Scientist: The target is a YdcH family protein from an unclassified Methylobacterium.

Target sequence: MSHVPHELANEFPDQGGRIQALRQADGRFAALVERYHTINRAVHRMEARIEPVSDETERAARLERLRLKDEIARWLDAAPRGRQGAELAGH

Starting minibinder: MTAREEALEQAREVLAELPPDTPERRLAARALERAASPDASEDDVEDAVFFVRLAALVAAGVDPSELDFDEIYDEAVRDIEDVKRRRSQ

This is the structural model for those sequences.
């Protein structure tokens, strides 16, 4: 199947396992990932040339996708790599 | 009628009351067509309800910069879950 722009695998290379583990461990993160998938599909449909929305709506959706991506990044930064990430973050 | 079919019918009723010329309405109509396909996924149904709610807010005059996409998503999921809940009672 053709690549979908802005998939989490493309935005966070080599982090699929960490993302899946966090999704299973914390329902808040799972919801965040689902919101990202929904907004990404929404932006993709808006970019389709058949039925575009207003430019303002499309821009707002792209900004939301960016906001959600940044939040996912913050979760990943707070959840250290591997099985004992909390110990590494305990400064 | 299945829960997904009922959720889509409710979304179609909302869409039918919107002004016919907004681009967001046309996108929502296309998302509903996709969700009505026999091979549509649960994501397709969520997307359709999401876009109908988005179109309704735009038609009500909400500035696109003020759209709360998290709330639109939460409400779309709730709409679908409410239909499922009613059918299981």
């Amino acid at each position: 199947m053709s690549h979908v722009p802005h998939e989490l695998a493309n935005e966070f290379p080599d982090q699929g396992g960490r993302i899946q583990a966090l999704r299973q461990a914390d329902g808040r993160f799972a919801a965040l990932v689902e919101r990202y998938h929904t907004i990404n599909r929404a932006v993709h449909r808006m970019e389709a040339r058949i039925e575009p929305v207003s430019d303002e709506t499309e821009r707002a959706a792209r900004l939301e996708r960016l906001r959600l991506k940044d939040e996912i990044a913050r979760w990943l930064d707070a959840a250290p790599r591997g099985r004992q990430g909390a110990e590494l973050a305990g400064h | 009628m299945t829960a997904r079919e009922e959720a889509l019918e409710q979304a179609r009723e909302v869409l039918a009351e919107l002004p016919p010329d907004t681009p967001e309405r046309r996108l929502a109509a296309r998302a509903l067509e996709r969700a009505a396909s026999p091979d549509a996924s649960e994501d397709d149904v969520e997307d359709a309800v999401f876009f109908v709610r988005l179109a309704a807010l735009v038609a009500a005059g909400v500035d696109p910069s003020e759209l709360d996409f998290d709330e639109i998503y939460d409400e779309a999921v709730r709409d679908i879950e409410d239909v499922k809940r009613r059918r299981s009672q």

All structures and binding effects here are computed, not measured.

Scientist: The first variant changes the binder's Pro20 to Glu, Glu24 to His and Phe50 to Tyr. What happens?

Colleague: It is predicted to impair binding severely, and no reliable complex emerges. Glu24 originally hydrogen-bonds to the target's Ser54 and Thr57, Phe50 rests against the target's Thr38, and Pro20 has no lasting contact. Histidine may not reproduce those hydrogen bonds, but the three changes can't be separated.

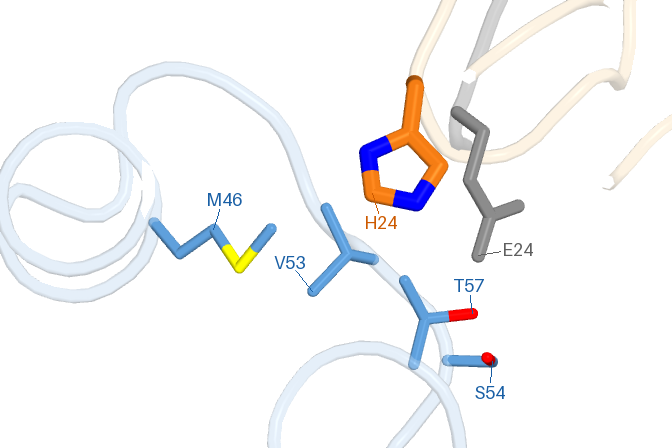
Glu24 to His near the target's Val53, Ser54 and Thr57, with the old side chain gray, the new one orange and target residues blue. Each close-up shows one of several predicted models, with close polar atoms joined by dashes; the description keeps to bonds found in a majority of the models.

Scientist: What about Asp43 to Phe, in the binder's third helix?

Colleague: That greatly underperforms the starting design in silico, with no dependable pose. Asp43 forms a salt bridge with the target's Arg41, while sitting near the like-charged target Glu34. Losing the bridge may matter in this setting, though that doesn't establish that the position needs an acid.

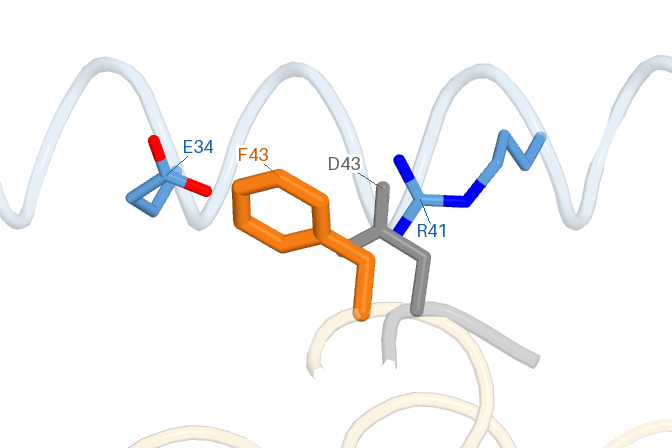
Asp43 to Phe beside the target's Glu34 and Arg41.

Scientist: And Ala31 to Met, in the second helix?

Colleague: It is predicted to improve binding, making this the best design so far. Alanine hardly reaches the target's Arg45, whereas methionine packs against it, plausibly using the hydrocarbon part of the arginine. Nearby, the binder's Leu27 gains contact with target Met46, and Phe50 shifts from target Thr38 to Ala42, although Asp74 loses its salt bridge to target Arg35.

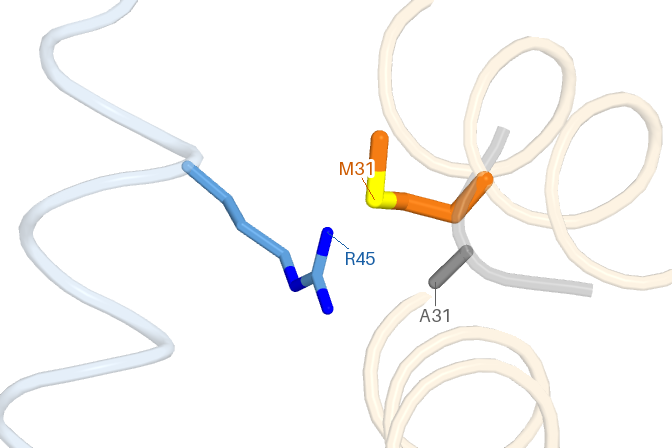
Ala31 to Met next to the target's Arg45.

Scientist: Keeping Met31, suppose we change Arg26 to Asn, Arg30 to Trp and Asp44 to Trp.

Colleague: The variant underperforms badly in silico and has no trustworthy placement. The binder's Arg26 and Arg30 pair with the target's Glu51, and Asp44 pairs with the target's Arg45. All the replacements are neutral, so lost charge pairing is a likely cause, perhaps compounded by tryptophan's bulk.

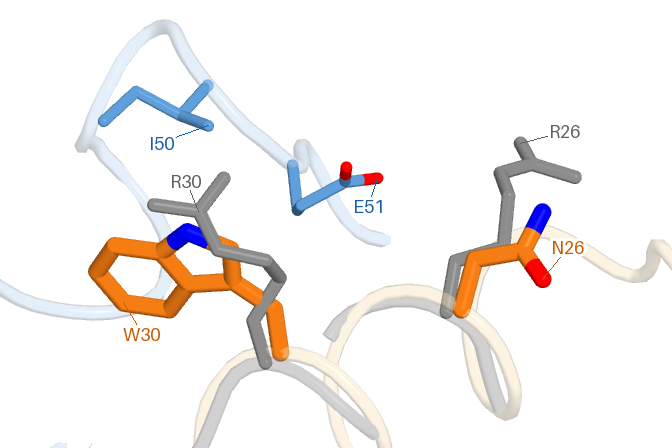
Arg30 to Trp and Arg26 to Asn, overlaid on the earlier pose near the target's Ile50 and Glu51.

Scientist: How do Arg26 to His, Leu27 to Arg and Phe50 to Asn fare?

Colleague: Together they are predicted to impair binding heavily, leaving the pose uncertain. Leu27 lies against the target's Met46, Glu51 and Val53, and Phe50 covers its Ala42. Arginine and asparagine may suit those largely nonpolar contacts poorly, but Arg26, a partner of target Glu51, is also gone.

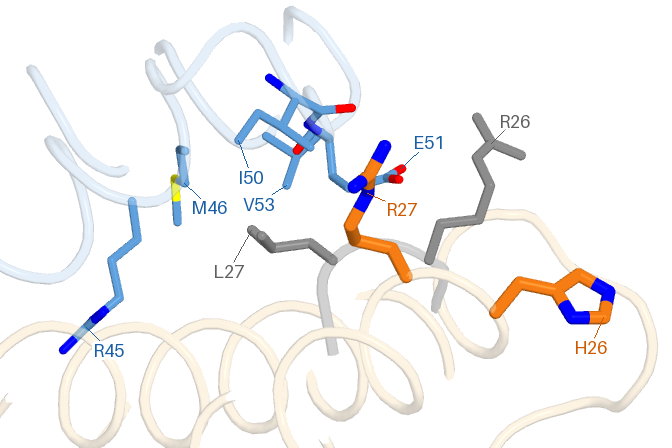
Leu27 to Arg and Arg26 to His, overlaid on the earlier pose by the target's Met46, Glu51 and Val53.

Scientist: What does the binder's Arg34 to Ile do?

Colleague: Predicted binding is essentially unchanged, so Arg34 stays. Isoleucine removes a positive charge close to the target's Arg45 but only grazes its Ile50, which the binder's Leu27 now also touches. That apparent repulsion seems to cost little.

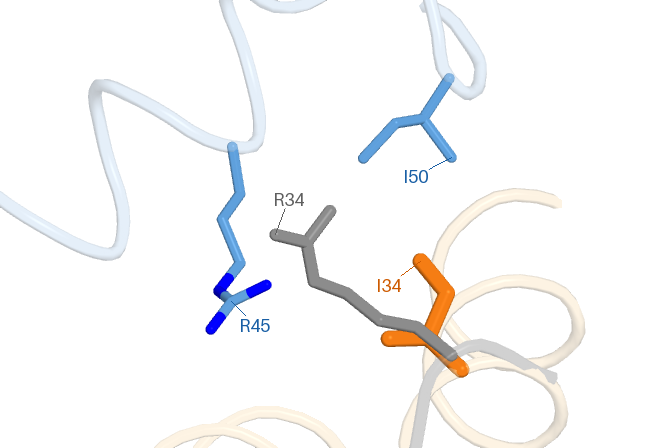
Arg34 to Ile near the target's Arg45 and Ile50.

Scientist: Take Arg26 to Lys, Leu27 to Arg and Phe69 to Glu.

Colleague: This combination greatly underperforms in silico, without a credible complex. Phe69, in the binder's fourth helix, packs against the target's Ile39, Ala60, Ala61 and Glu64. Glutamate would bring a charge to that mostly nonpolar patch, beside another acid. Arg27 is also suspect, though it is again not tested alone.

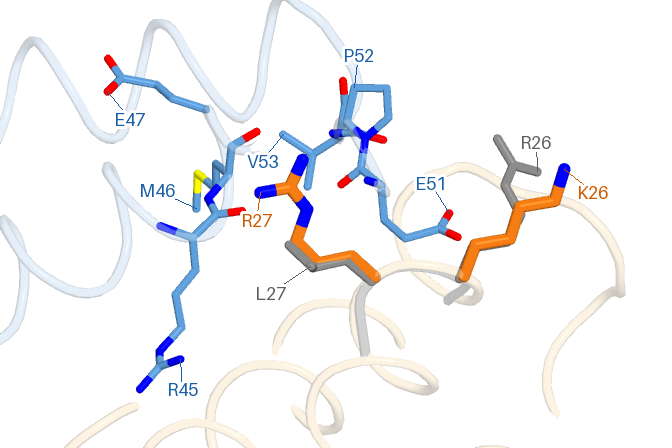
Leu27 to Arg and Arg26 to Lys, overlaid on the earlier pose around the target's Met46, Glu51 and Val53.

Scientist: What happens with Asp47 to Arg, in the third helix?

Colleague: A large loss of binding is predicted, and the binder has no settled position. Asp47 forms salt bridges with the target's Arg41 and Arg45. Arginine there would presumably turn attraction into repulsion.

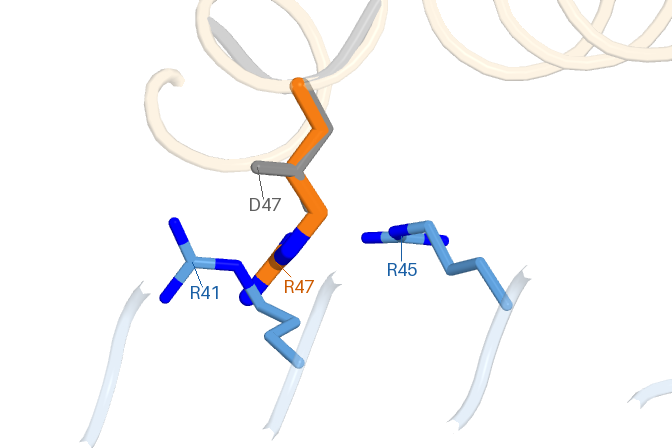
Asp47 to Arg, overlaid on the earlier pose by the target's Arg41 and Arg45.

Scientist: And Asp47 to Ser?

Colleague: Serine also underperforms by a wide margin in silico, again with no reliable pose. It is small and neutral, so repulsion or bulk can't be the whole story at this position. The target's arginines seem to need the aspartate's negative charge.

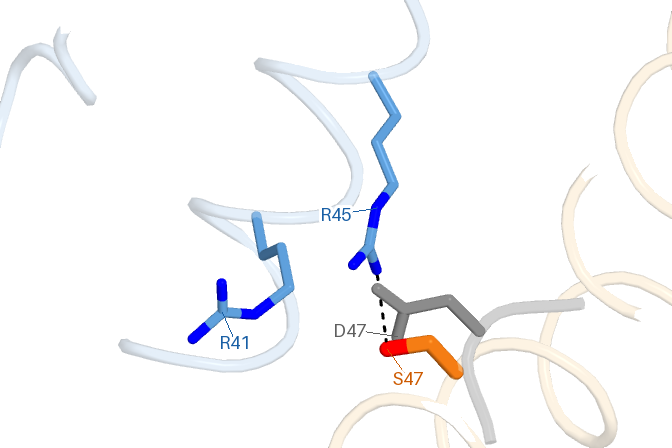
Asp47 to Ser beside the target's Arg41 and Arg45.

Scientist: What comes of Arg26 to Lys, Phe51 to Ala and Phe69 to Ala?

Colleague: They are predicted to impair binding, and the binder docks differently. Before, Phe51 packs on the target's Ala42, Arg45 and Met46, and Phe69 on the patch around its Ala60. Now Ala51 meets target Leu66, Ala69 meets target Leu63, and Lys26 pairs with target Asp77 instead of Glu51. I infer that the rings help hold the original pose, though neither is tested separately.

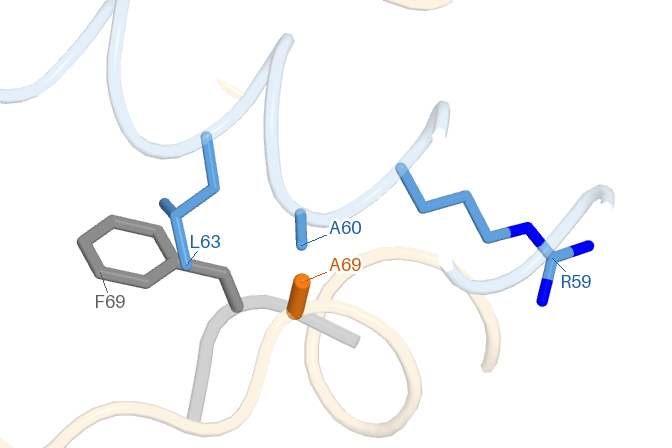
Phe69 to Ala near the target's Arg59, Ala60 and Leu63, with the old binder overlaid on the new pose.

Scientist: How about Asp47 to Glu, Leu54 to Asp and Asp70 to Glu?

Colleague: In silico, that underperforms drastically and yields no convincing complex. Glutamate keeps each charge but adds length, which could disturb the pairing of position 47 with target Arg41 and Arg45, or of position 70 with target Arg35. Meanwhile, a charge replaces the leucine that packs on target Thr57. Any of these could be responsible.

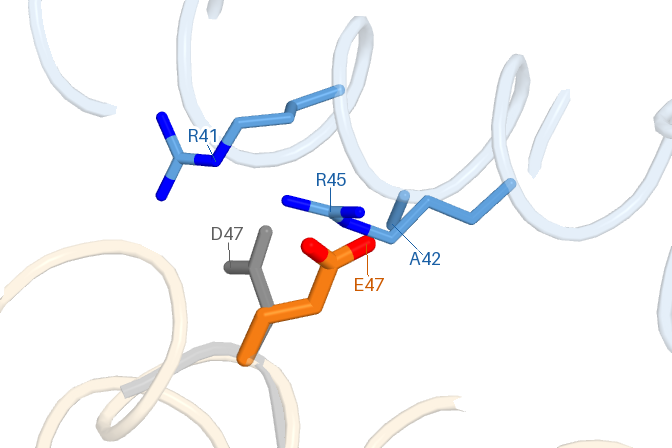
Asp47 to Glu, overlaid on the earlier pose near the target's Arg41, Ala42 and Arg45.

Scientist: And the binder's Leu54 to Ala, alone?

Colleague: That is predicted to impair binding sharply. Alanine no longer reaches the target's Thr57. The binder's Arg30 also loses its salt bridge to target Glu51, and Asp74 replaces Asp70 as the partner of target Arg35. Leucine's nonpolar bulk probably helps seat the wider interface.

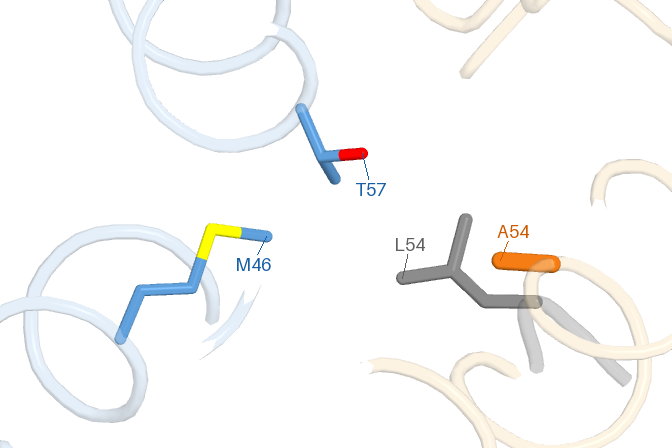
Leu54 to Ala near the target's Met46 and Thr57.

Scientist: What about Lys84 to Glu, late in the fourth helix?

Colleague: It performs about the same in silico and isn't kept. Neither side chain makes steady contact with the target, which likely explains why reversing the charge matters so little.

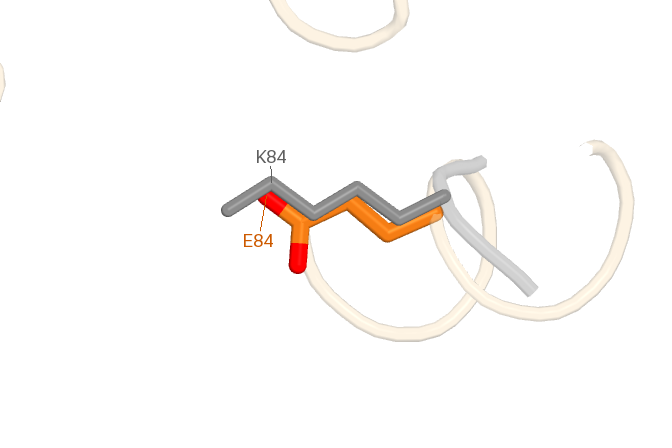
Lys84 to Glu, with no target residue close enough to show.

Scientist: What is the effect of Pro64 to Leu, in the loop before that helix?

Colleague: The variant underperforms the best design so far in silico. Leucine packs on the target's Glu56 as proline does, but the binder's Leu54 loses contact with target Thr57, while Asp74 gains a salt bridge to target Arg35. Proline's rigidity may keep the loop and neighboring helix in place.

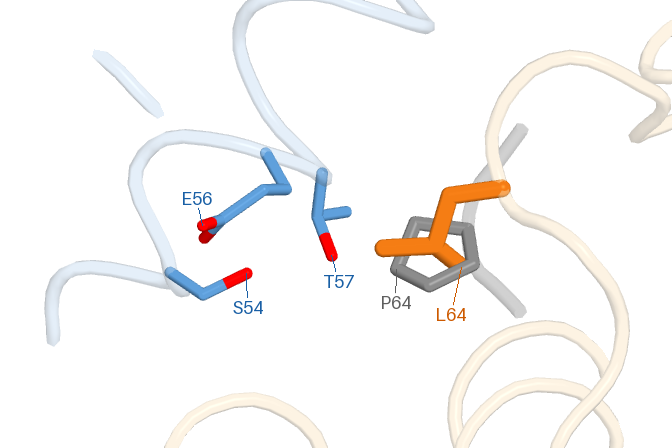
Pro64 to Leu by the target's Ser54, Glu56 and Thr57.

Scientist: And Leu27 to His, in the second helix?

Colleague: It is predicted to improve binding greatly, and this becomes the best design so far. Histidine gives up leucine's contact with the target's Met46, keeps the packing on Glu51 and Val53, and hydrogen-bonds to the backbone of target Arg45. A compact ring that both packs and hydrogen-bonds seems to suit this spot. The gain comes even though the binder's Arg30 loses its salt bridge to target Glu51.

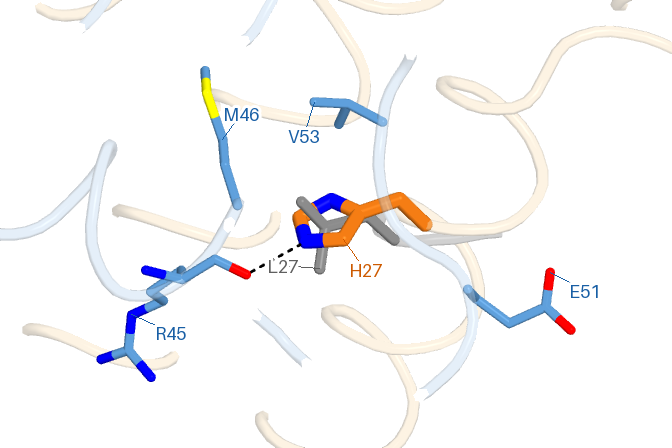
Leu27 to His among the target's Arg45, Met46, Glu51 and Val53.

Scientist: With Met31 and His27 in place, what do Glu17 to Arg, Asp43 to Phe and Tyr73 to Ile do?

Colleague: The variant outperforms the best design so far in silico, and all three are carried forward. Tyr73 packs on the target's Thr38 and hydrogen-bonds to its Arg41, whereas isoleucine packs on target Arg35, Thr38 and Ile39. Phe43 lies against Arg41 without the old salt bridge, and position 17 stays out of contact. The binder's Asp74 gains a bridge to target Arg35, while His27 loses its backbone hydrogen bond, so that bond seems dispensable here.

No single change can take the credit. Phe43 does very poorly alone in the starting design, so its effect apparently depends on its surroundings.

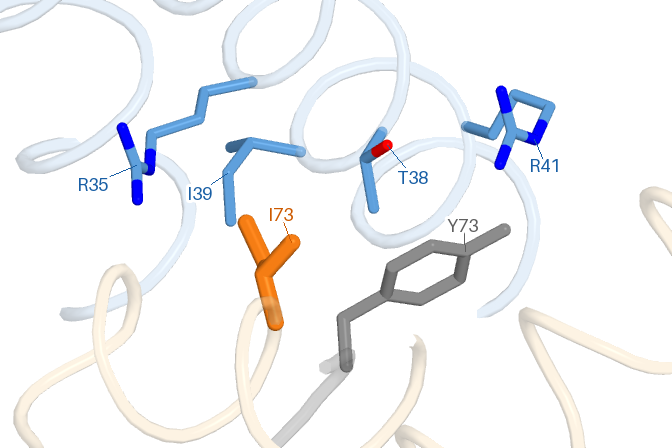
Tyr73 to Ile near the target's Arg35, Thr38, Ile39 and Arg41.

Scientist: From there, what about Asp44 to Glu, Phe69 to Ile and Asp70 to Phe?

Colleague: They are predicted to impair binding substantially. Glu44 only brushes the target's Arg45, losing aspartate's salt bridge. Ile69 keeps contact with target Ile39 but not Ala60, Ala61 or Glu64. Phe70 packs on target Arg35, Ile39, Glu64 and Leu68, but forfeits salt bridges to Arg35 and Arg67. The new packing apparently can't offset the combined losses.

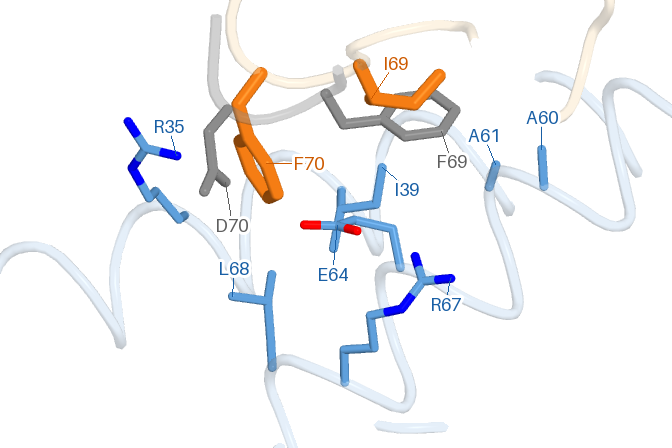
Asp70 to Phe and Phe69 to Ile near the target's Arg35, Ile39, Ala60, Glu64 and Arg67.

Scientist: And Arg78 to Gly, in the fourth helix?

Colleague: Predicted binding stays about level, and Arg78 remains. Neither residue holds a contact with the target. Glycine can destabilize a helix, but no penalty is evident here.

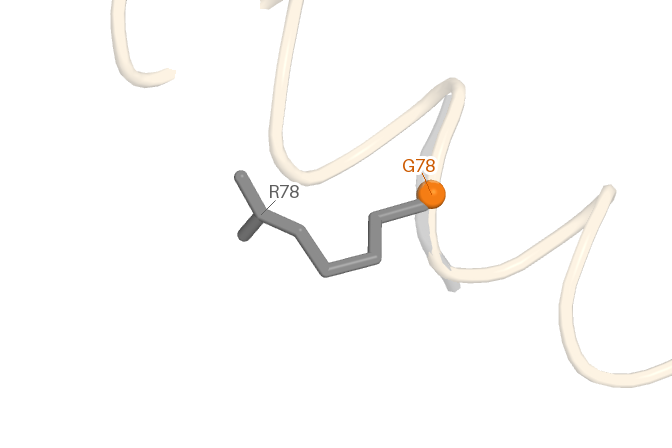
Arg78 to Gly, with no target residue near enough to draw.

Scientist: Which design is best overall?

Colleague: The one combining Glu17 to Arg, Leu27 to His, Ala31 to Met, Asp43 to Phe and Tyr73 to Ile. It far outperforms the start in silico, with a confidently predicted interface.

Final sequence: MTAREEALEQAREVLARLPPDTPERRHAARMLERAASPDASEFDVEDAVFFVRLAALVAAGVDPSELDFDEIIDEAVRDIEDVKRRRSQ

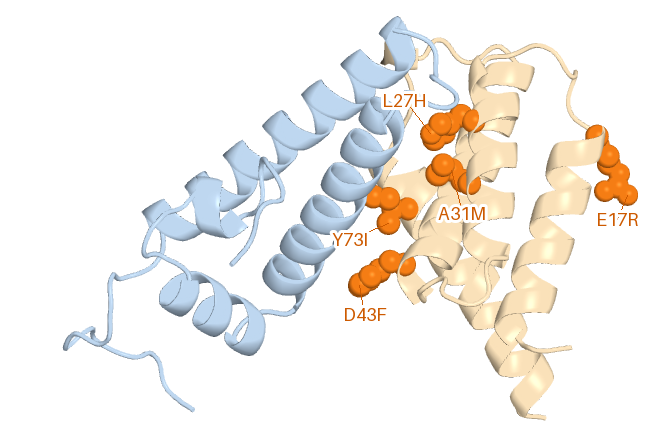
The final complex, with the target pale blue, the binder pale orange and side chains that differ from the start as orange spheres.

Scientist: So what does this target want from a binder?

Colleague: The predictions favor acids facing its arginines. The clearest case is the binder's Asp47, between target Arg41 and Arg45. Binder Asp44 and Glu46 also pair with those arginines, while Asp70 and Asp74 meet target Arg35.

They favor substantial nonpolar side chains alongside: binder Met31 on target Arg45, Leu54 on Thr57 and, judging from combined changes, Phe50 and Phe51 around Ala42, with Phe69 and Ile73 around Ile39. At the target's loop, they favor binder His27 against Glu51 and Val53, in a design where Glu24 hydrogen-bonds to target Ser54 and Thr57.

They argue against removing or reversing the binder's charge at 47, shrinking Leu54 or swapping Pro64 for leucine. Less certainly, they also disfavor lengthening the interface aspartates, replacing Phe51 or Phe69 with smaller side chains, and putting charges on the nonpolar contacts.